A tryptophan near the end of a helix, flanked by a glycine-rich loop and tyrosine-bearing strands, marks this site on the MutT-like nucleotide pyrophosphohydrolase from Samistivirus.

Target sequence: MTYDVVRVGIGIFVYRKGGEILLGRRKNAHGEGMWAFPGGKQELGESLFAGAKRELIEECGPALEVSSWDILCVGDLRGFKGKHFLDIGVSCYYEGGDPVVMEPHKCFEWRWFSMYDLPSNLFPSVEEYIQAWDGGPMYWKDTYGEPQLEPGTLTPSGVKNEGECPRPHEDGESYPCHVCGADV

The starting minibinder has 63 residues: SETFKKLKELIEAIINEKDKAIKRKGVKEAKELVAIAAANGLLTFNQTRALERRIRIAEDLAK

A model of the two together, with the target as the first chain:
Amino acid sequence: MTYDVVRVGIGIFVYRKGGEILLGRRKNAHGEGMWAFPGGKQELGESLFAGAKRELIEECGPALEVSSWDILCVGDLRGFKGKHFLDIGVSCYYEGGDPVVMEPHKCFEWRWFSMYDLPSNLFPSVEEYIQAWDGGPMYWKDTYGEPQLEPGTLTPSGVKNEGECPRPHEDGESYPCHVCGADV
Amino acid sequence: SETFKKLKELIEAIINEKDKAIKRKGVKEAKELVAIAAANGLLTFNQTRALERRIRIAEDLAK
């Protein structure tokens, strides 16, 4: 498999009182009908939280007010839609306003769900975001032909990974550890 | 960790408390306990942030 670039995706975990999170039902895209967080790609020259705020406004409208931006998690997705994404989850707290479907070609609706009563058709990584929000692991990867992360590798939060050492690259052995950014 | 589990349970009880004055007192106590536990190395960074997120929910419910 040959990639042209590594893309930085931003997923936005908006939570509010009552233990609710904001999900949108995907339209005309991979995973149509599934519920996913708002999000998009980080753009060149853009800081992470600025990109998250821009995507939230673009998808949900300017009336949705949020605060308390924080880093939530990182997903290393090398087989997602045939592309290589570094998926960065951020969290923010709902302060008020209603989300609006700003991109009706891409989204059927926005809805608040209790984390205790989630729909059955969740888009991939939604459960990993929830686990990270609740004190679980902040890093995961897809199983794109690789062993688990090498033990002792630090996450961006400074927590050591519980994974195993990665396997060699498919094009021949150039280094022993997938944690250091394996090429495919 | 046992500390994380105990603090999480405390905060959930505060969230479920019906009396707002009792809930507000509980929120203040929970903030102090989380800060002490974090300062003493009993919580990871992500555990501390997770507890703070739950406290934020309790705080809003106490308003």
């Amino acid at each position: 498999m040959t990639y042209d670039v590594v893309r930085v995706g931003i997923g936005i975990f908006v939570y509010r009182k009552g233990g609710e999170i904001l999900l949108g039902r995907r339209k005309n895209a991979h995973g149509e009908g599934m519920w996913a967080f708002p999000g998009g790609k980080q753009e060149l020259g853009e800081s992470l939280f600025a990109g998250a705020k821009r995507e939230l406004i673009e998808e949900c409208g300017p009336a949705l007010e949020v605060s308390s931006w924080d880093i939530l998690c990182v997903g290393d997705l090398r087989g997602f839609k045939g592309k290589h994404f570094l998926d960065i989850g951020v969290s923010c707290y709902y302060e008020g306003g209603d989300p609006v479907v700003m991109e009706p070609h891409k989204c059927f609706e926005w809805r608040w769900f209790s984390m205790y009563d989630l729909p059955s058709n969740l888009f991939p990584s939604v459960e990993e975001y929830i686990q990270a929000w609740d004190g679980g692991p902040m890093y995961w990867k897809d199983t794109y032909g690789e062993p688990q992360l090498e033990p002792g590798t630090l996450t961006p939060s400074g927590v050591k990974n519980e994974g195993e050492c990665p396997r060699p690259h498919e094009d021949g052995e150039s280094y022993p550890c997938h944690v250091c950014g394996a090429d495919v | 960790s046992e500390t994380f589990k105990k603090l999480k349970e405390l905060i959930e009880a505060i969230i479920n408390e019906k009396d707002k004055a009792i809930k507000r007192k509980g929120v203040k106590e929970a903030k102090e306990l989380v800060a002490i536990a974090a300062a003493n190395g009993l919580l990871t960074f992500n555990q501390t942030r997770a507890l703070e997120r739950r406290i934020r929910i309790a705080e809003d419910l106490a308003k």

All structures and binding changes here come from computation, not laboratory measurement. The binder initially meets the target mainly through helix 3. Each design makes substitutions in the parent sequence, meaning the best binder so far.

## Design 1

Is predicted binding diminished in the Phe4→His/Arg56→Ile variant? No, it is enhanced, and both substitutions are kept. On helix 3, Ile56 still rests against target Tyr93 but gives up arginine's hydrogen bond to target Ser68 and salt bridge to target Glu95. Position 4, on helix 1, only grazes the target either way. These contacts do not explain the gain.

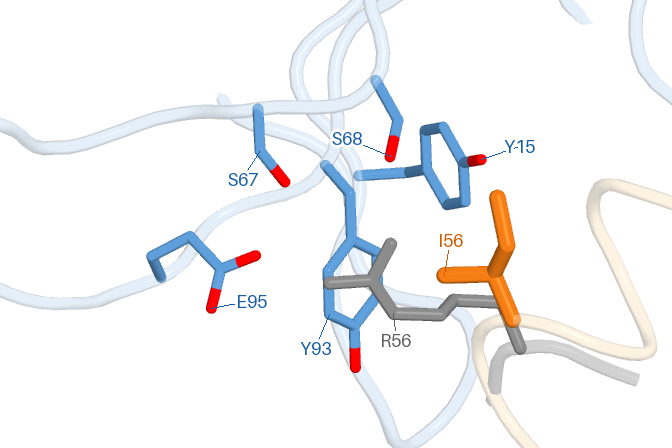
Arg56→Ile, with the old side chain gray, the new one orange, and target residues including Ser68, Tyr93 and Glu95 blue. These views use one predicted model apiece and draw its polar contacts as dashes; the text goes by what most predictions agree on, which may be fewer bonds.

## Design 2

Does Lys23→Ala/Ile56→Arg bring about stronger binding than the parent's? Yes, stronger binding is predicted, and both carry forward. Position 23, on helix 2, makes no lasting contact, and the restored Arg56 only brushes the target. The binder shifts, however: on helix 1, Glu12 now hydrogen-bonds to target Tyr15 and Ile15 meets target Tyr93, while Asn46 and Arg49 on helix 3 lose some contacts. Recruiting more of helix 1 may explain the gain, though neither substitution can be credited alone.

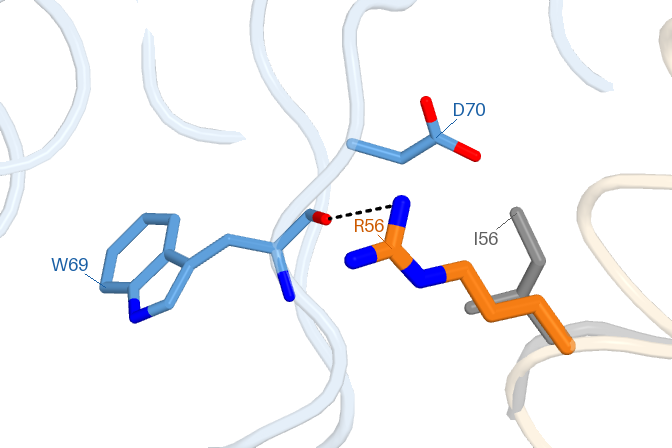
Ile56→Arg near target Trp69 and Asp70, with the old binder overlaid on the new pose.

## Design 3

True or false: the Asn16→Glu/Arg54→Trp variant binds less tightly than the parent. True, it is predicted to bind far less tightly. Position 16, on helix 1, loses touch with target Lys17. On helix 3, Trp54 reaches target Met115 and Tyr116, but sacrifices the salt bridge to target Asp134 and the hydrogen bond to target Trp133's backbone. The pose also shifts, undoing the recent contacts of binder Glu12 and Ile15.

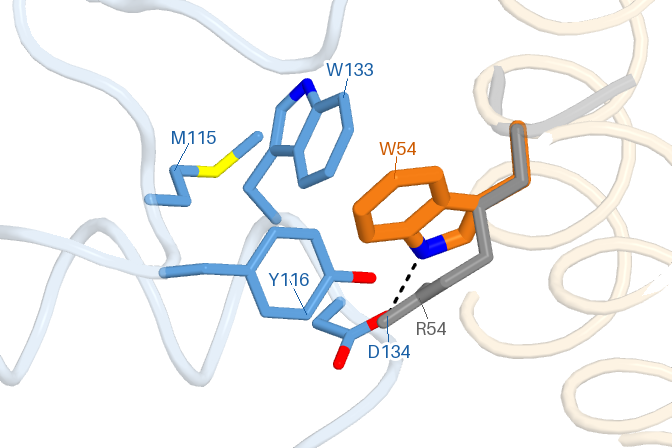
Arg54→Trp among target Met115, Tyr116, Trp133 and Asp134, with the old binder overlaid on the new pose.

## Design 4

Does Asn46→Ile/Arg49→Ser/Leu61→Lys, all on helix 3, reduce affinity? Yes, modelled affinity falls sharply. Ile46 retains contact with target Met138, but its nonpolar side chain cannot reproduce asparagine's hydrogen bond to the backbone of target Gly136. The short Ser49 scarcely reaches that methionine, while Lys61 stays against target Tyr93. A looser hold on the target loop is a plausible cause.

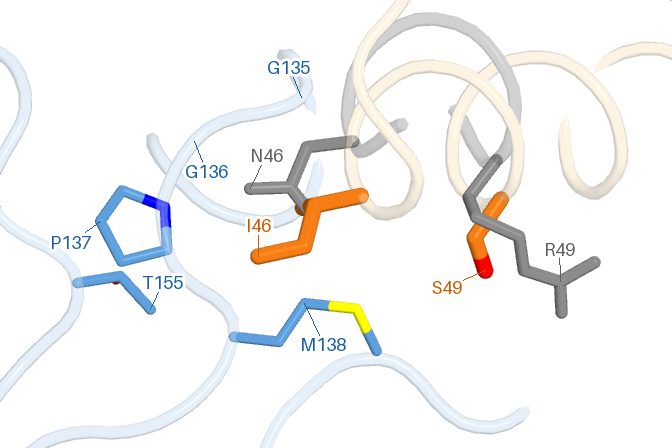
Asn46→Ile/Arg49→Ser beside the target loop from Gly135 to Met138.

## Design 5

Following Glu12→Ser/Asn46→Ser/Ile57→Leu, how does the binder compare with its parent? It is predicted to bind far worse and cannot be reliably placed. In the parent, Glu12 and Asn46 make hydrogen bonds, and Ile57 on helix 3 lies against target Tyr93 and Trp133. The serines may be too short, or leucine the wrong shape.

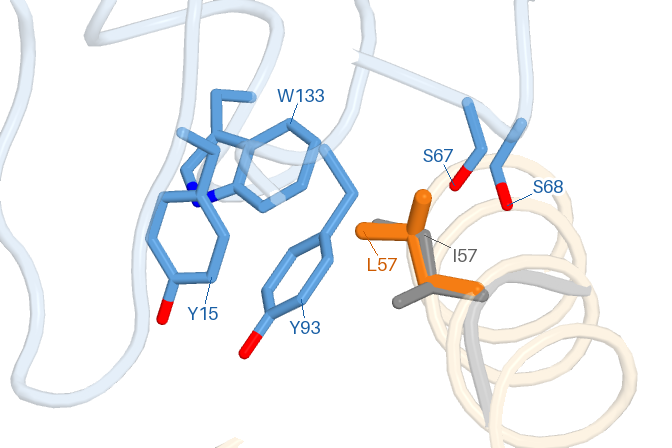
Ile57→Leu near target Tyr93 and Trp133, with the variant superimposed on the parent's pose.

## Design 6

What's the likely effect of Asn16→Asp/Ala50→Ile? A large loss in predicted binding. Asp16 still touches target Lys17. On helix 3, Ile50 presses on target Trp133, which alanine only skimmed. Nearby, binder Asn46 loses its bond to target Gly136, and binder Arg53 changes hydrogen-bond partners, suggesting that the added bulk displaces its neighbors.

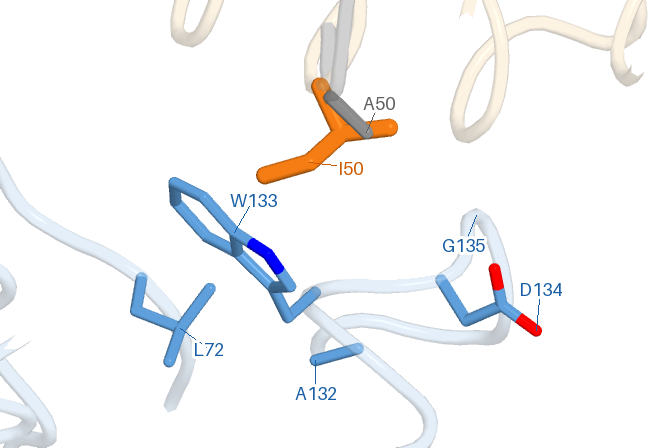
Ala50→Ile beside target Leu72, Trp133 and Asp134.

## Design 7

Is binding diminished in the Ala50→Ile/Arg56→His variant? Yes, computed binding is greatly diminished. Ile50 leans on target Trp133 and Gly135, while His56, like the arginine before it, hardly engages. New hydrogen bonds to the target backbone appear elsewhere, but binder Glu12 and Arg53 lose some packing. A second setback with Ile50 hints that this spot needs a small residue.

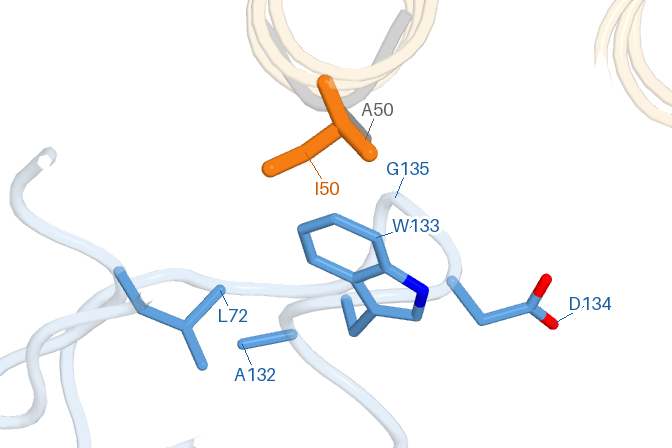
Ala50→Ile facing target Ala132 through Gly135.

## Design 8

Does Lys5→Arg/Arg49→Gln/Glu59→Ala bring about stronger binding? Yes, stronger binding is predicted, and this becomes the parent sequence. Gln49 lies against target Met138 as arginine did, but without the charge. Positions 5, on helix 1, and 59, on helix 3, have no persistent target contact before or after, so the contacts leave the gain unexplained.

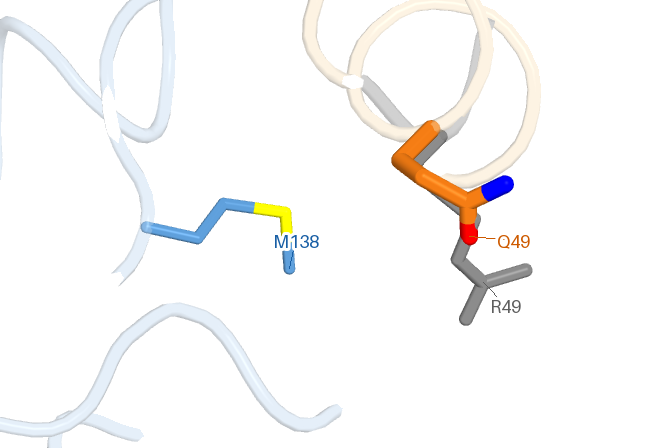
Arg49→Gln next to target Met138.

## Design 9

True or false: the Ile15→Trp/Gln47→Ser/Arg54→Leu variant binds less tightly than the new parent. True, by a wide predicted margin. Binder Trp15 spreads beyond target Tyr93 to target Tyr15 and Lys17, while Ser47 on helix 3 nearly loses target Gly135. Leu54 still meets target Trp133 but supplies neither arginine's hydrogen bond nor its salt bridge. The extra aromatic surface apparently cannot compensate.

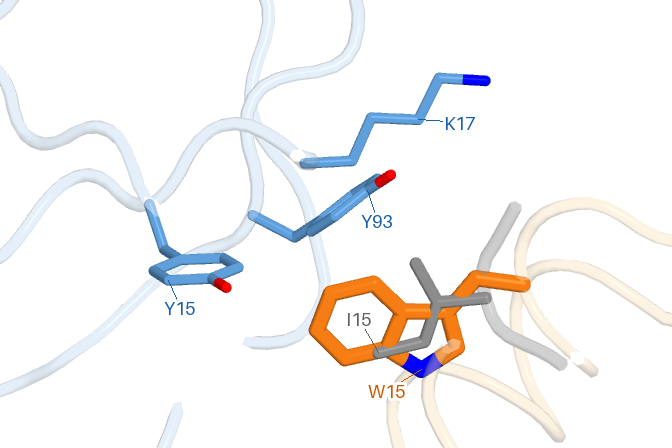
Ile15→Trp among target Tyr15, Lys17 and Tyr93.

## Design 10

Does Ile15→Tyr/Gln47→Thr/Arg56→Asn reduce affinity? Yes, it reduces predicted affinity. The new tyrosine adds contact with target Lys17, and Thr47 remains on target Gly135. Arg56, which in this parent forms a salt bridge with target Asp70, gives way to a neutral hydrogen-bond partner. Binder Arg54 and Ile57 also each lose a contact with target Trp133, which may contribute.

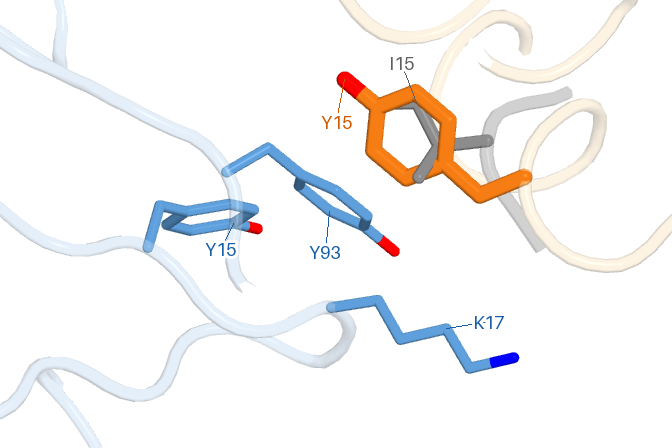
Ile15→Tyr beside target Tyr15, Lys17 and Tyr93.

## Design 11

Following Asn46→Leu/Arg54→Lys, how does binding compare with the parent's? It is expected to be far worse. Leu46 touches target Met138 but drops the hydrogen bond to target Gly136. Lys54, although still positive, loses both the salt bridge to target Asp134 and the bond to target Trp133's backbone. Arginine's longer, forked side chain may be needed to serve both partners.

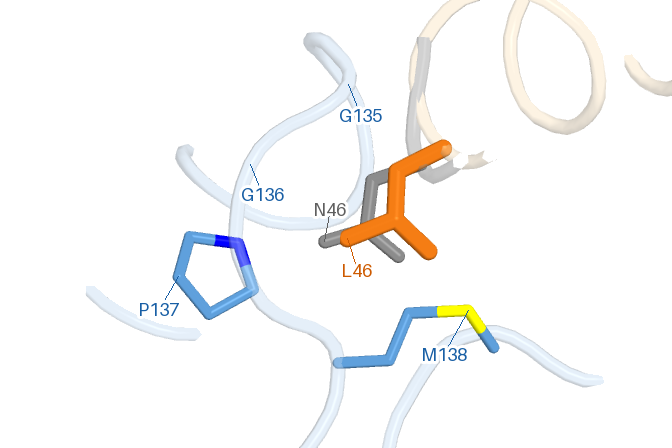
Asn46→Leu by target Gly135, Gly136, Pro137 and Met138.

## Design 12

What's the likely effect of Arg53→Tyr/Asp60→His, both on helix 3? A steep predicted loss, with no dependable bound arrangement. The parent's Arg53 lies across target Asp70, Leu72 and Trp133 and hydrogen-bonds to target Ile71's backbone, while Asp60 bonds to target Ser68. Rigid rings may be unable to reproduce that fit.

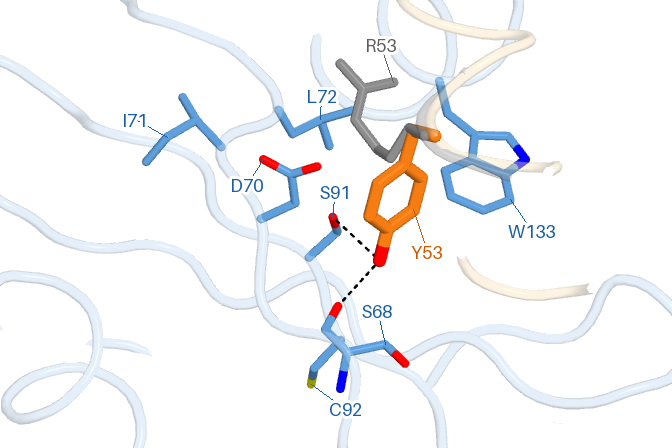
Arg53→Tyr among target Asp70, Ile71, Leu72 and Trp133.

## Design 13

Is binding diminished in the His4→Ser/Ala50→Arg variant? Yes, predicted binding drops severely, and the binder's placement becomes uncertain. Both original residues only skim the area around target Asp134 and Gly135. With so little contact to lose, crowding by the long arginine is a reasonable guess.

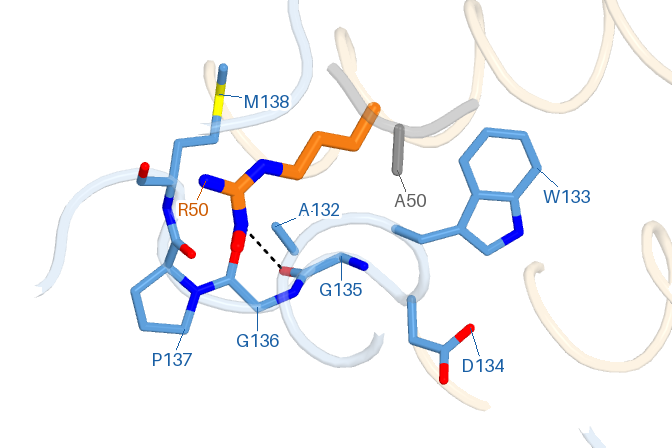
Ala50→Arg alongside target Ala132 through Met138.

## Design 14

Does Glu12→Lys/Ala50→Leu/Leu61→Ala bring about stronger binding? No, modelled binding weakens greatly, and no trustworthy pose emerges. The substitutions reverse the charge facing target Tyr15, enlarge position 50 again, and trim a leucine that rested on target Tyr93. Any of these could be responsible.

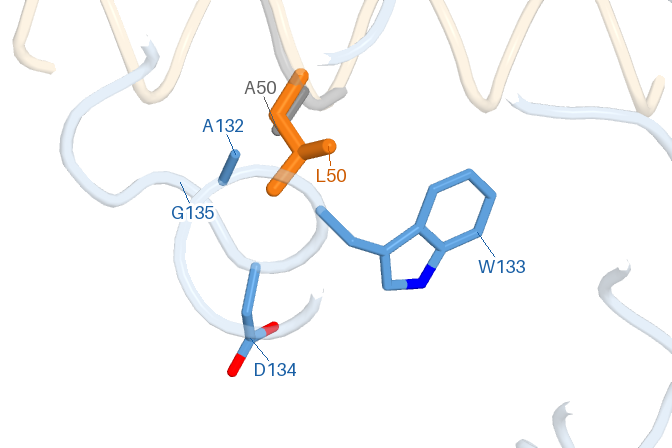
Ala50→Leu near target Ala132 through Gly135, with the variant superimposed on the parent's pose.

## Design 15

True or false: the Glu12→Gln/Asn16→Asp variant binds less tightly than the parent. True, according to the prediction. Gln12 keeps the hydrogen bond to target Tyr15 but no longer nestles against it. Asp16 touches target Lys17 without forming a salt bridge. Charged glutamate may be the better partner for the tyrosine hydroxyl, though Asp16 could share the blame.

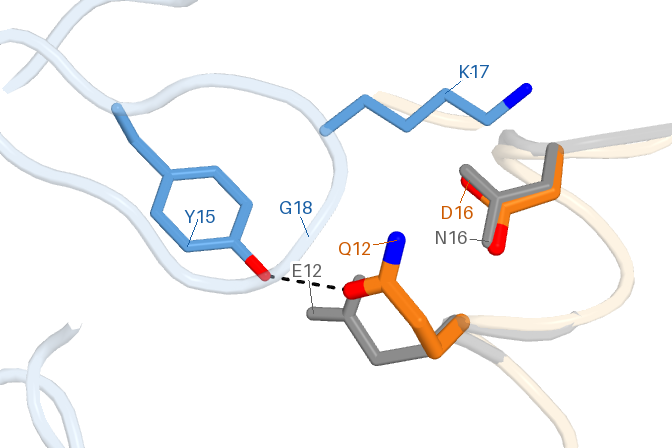
Glu12→Gln/Asn16→Asp near target Tyr15, Lys17 and Gly18, with the old binder overlaid on the new pose.

## Design 16

Does Glu12→Leu/Arg56→Ala/Leu61→His reduce affinity? Yes, computed affinity falls a long way, and the bound position is unresolved. Leucine cannot make glutamate's hydrogen bond to target Tyr15, alanine cannot pair with target Asp70, and histidine offers target Tyr93 a more polar neighbor. Their separate effects are unknown.

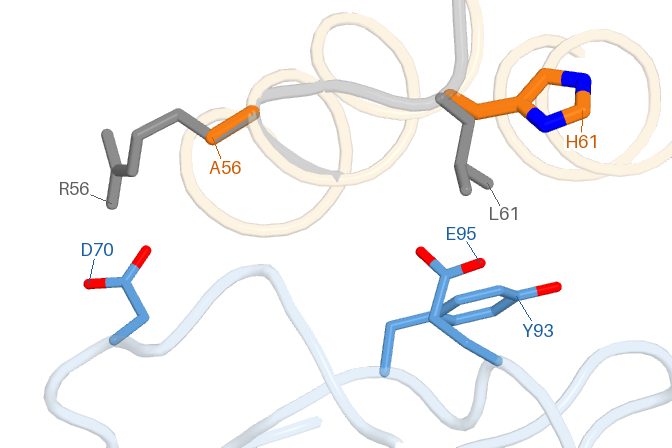
Arg56→Ala/Leu61→His near target Asp70, Tyr93 and Glu95, with the variant superimposed on the parent's pose.

## What this target wants

Design 8 is the best overall, predicted to bind far better than the start, with a confidently modelled interface. Its net substitutions are Phe4→His/Lys5→Arg/Lys23→Ala/Arg49→Gln/Glu59→Ala.

Final sequence: SETHRKLKELIEAIINEKDKAIARKGVKEAKELVAIAAANGLLTFNQTQALERRIRIAADLAK

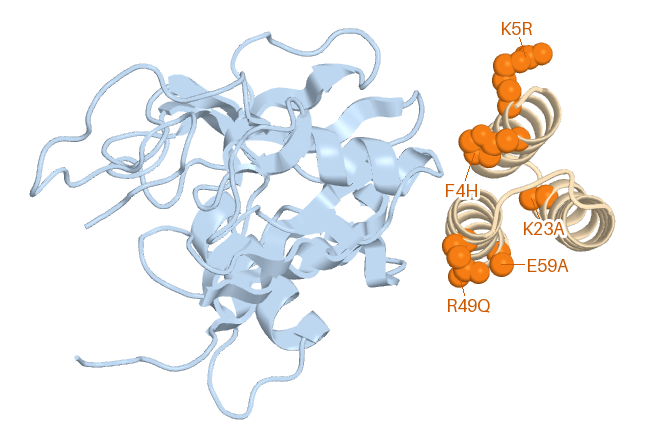
The final complex, with the target pale blue, the binder pale orange, and side chains that differ from the start as orange spheres.

The predictions favor arginines at binder positions 53 and 54, both lying against target Trp133 and hydrogen-bonding to the target backbone. Binder Arg54 and Lys8 pair with target Asp134, and Arg56 with target Asp70, although an early design improves without that arginine. Toward one end of helix 3, Asn46 bonds to the target loop, supported by Gln47 and Gln49. Toward the other, Asp60 bonds to target Ser68, and aliphatic Ile57 and Leu61 join Ile15 around target Tyr93. Helix 1 does best with glutamate at 12, facing target Tyr15, and neutral asparagine at 16, facing target Lys17.

The predictions disfavor bulk at binder position 50, aromatic rings at 15 or 53, acids at 16, and replacing Glu12, Asn46 or Arg54. Since substitutions always come in groups, these preferences are inferences, but designs that trade the final interface's polar contacts for hydrophobic ones repeatedly fare worse.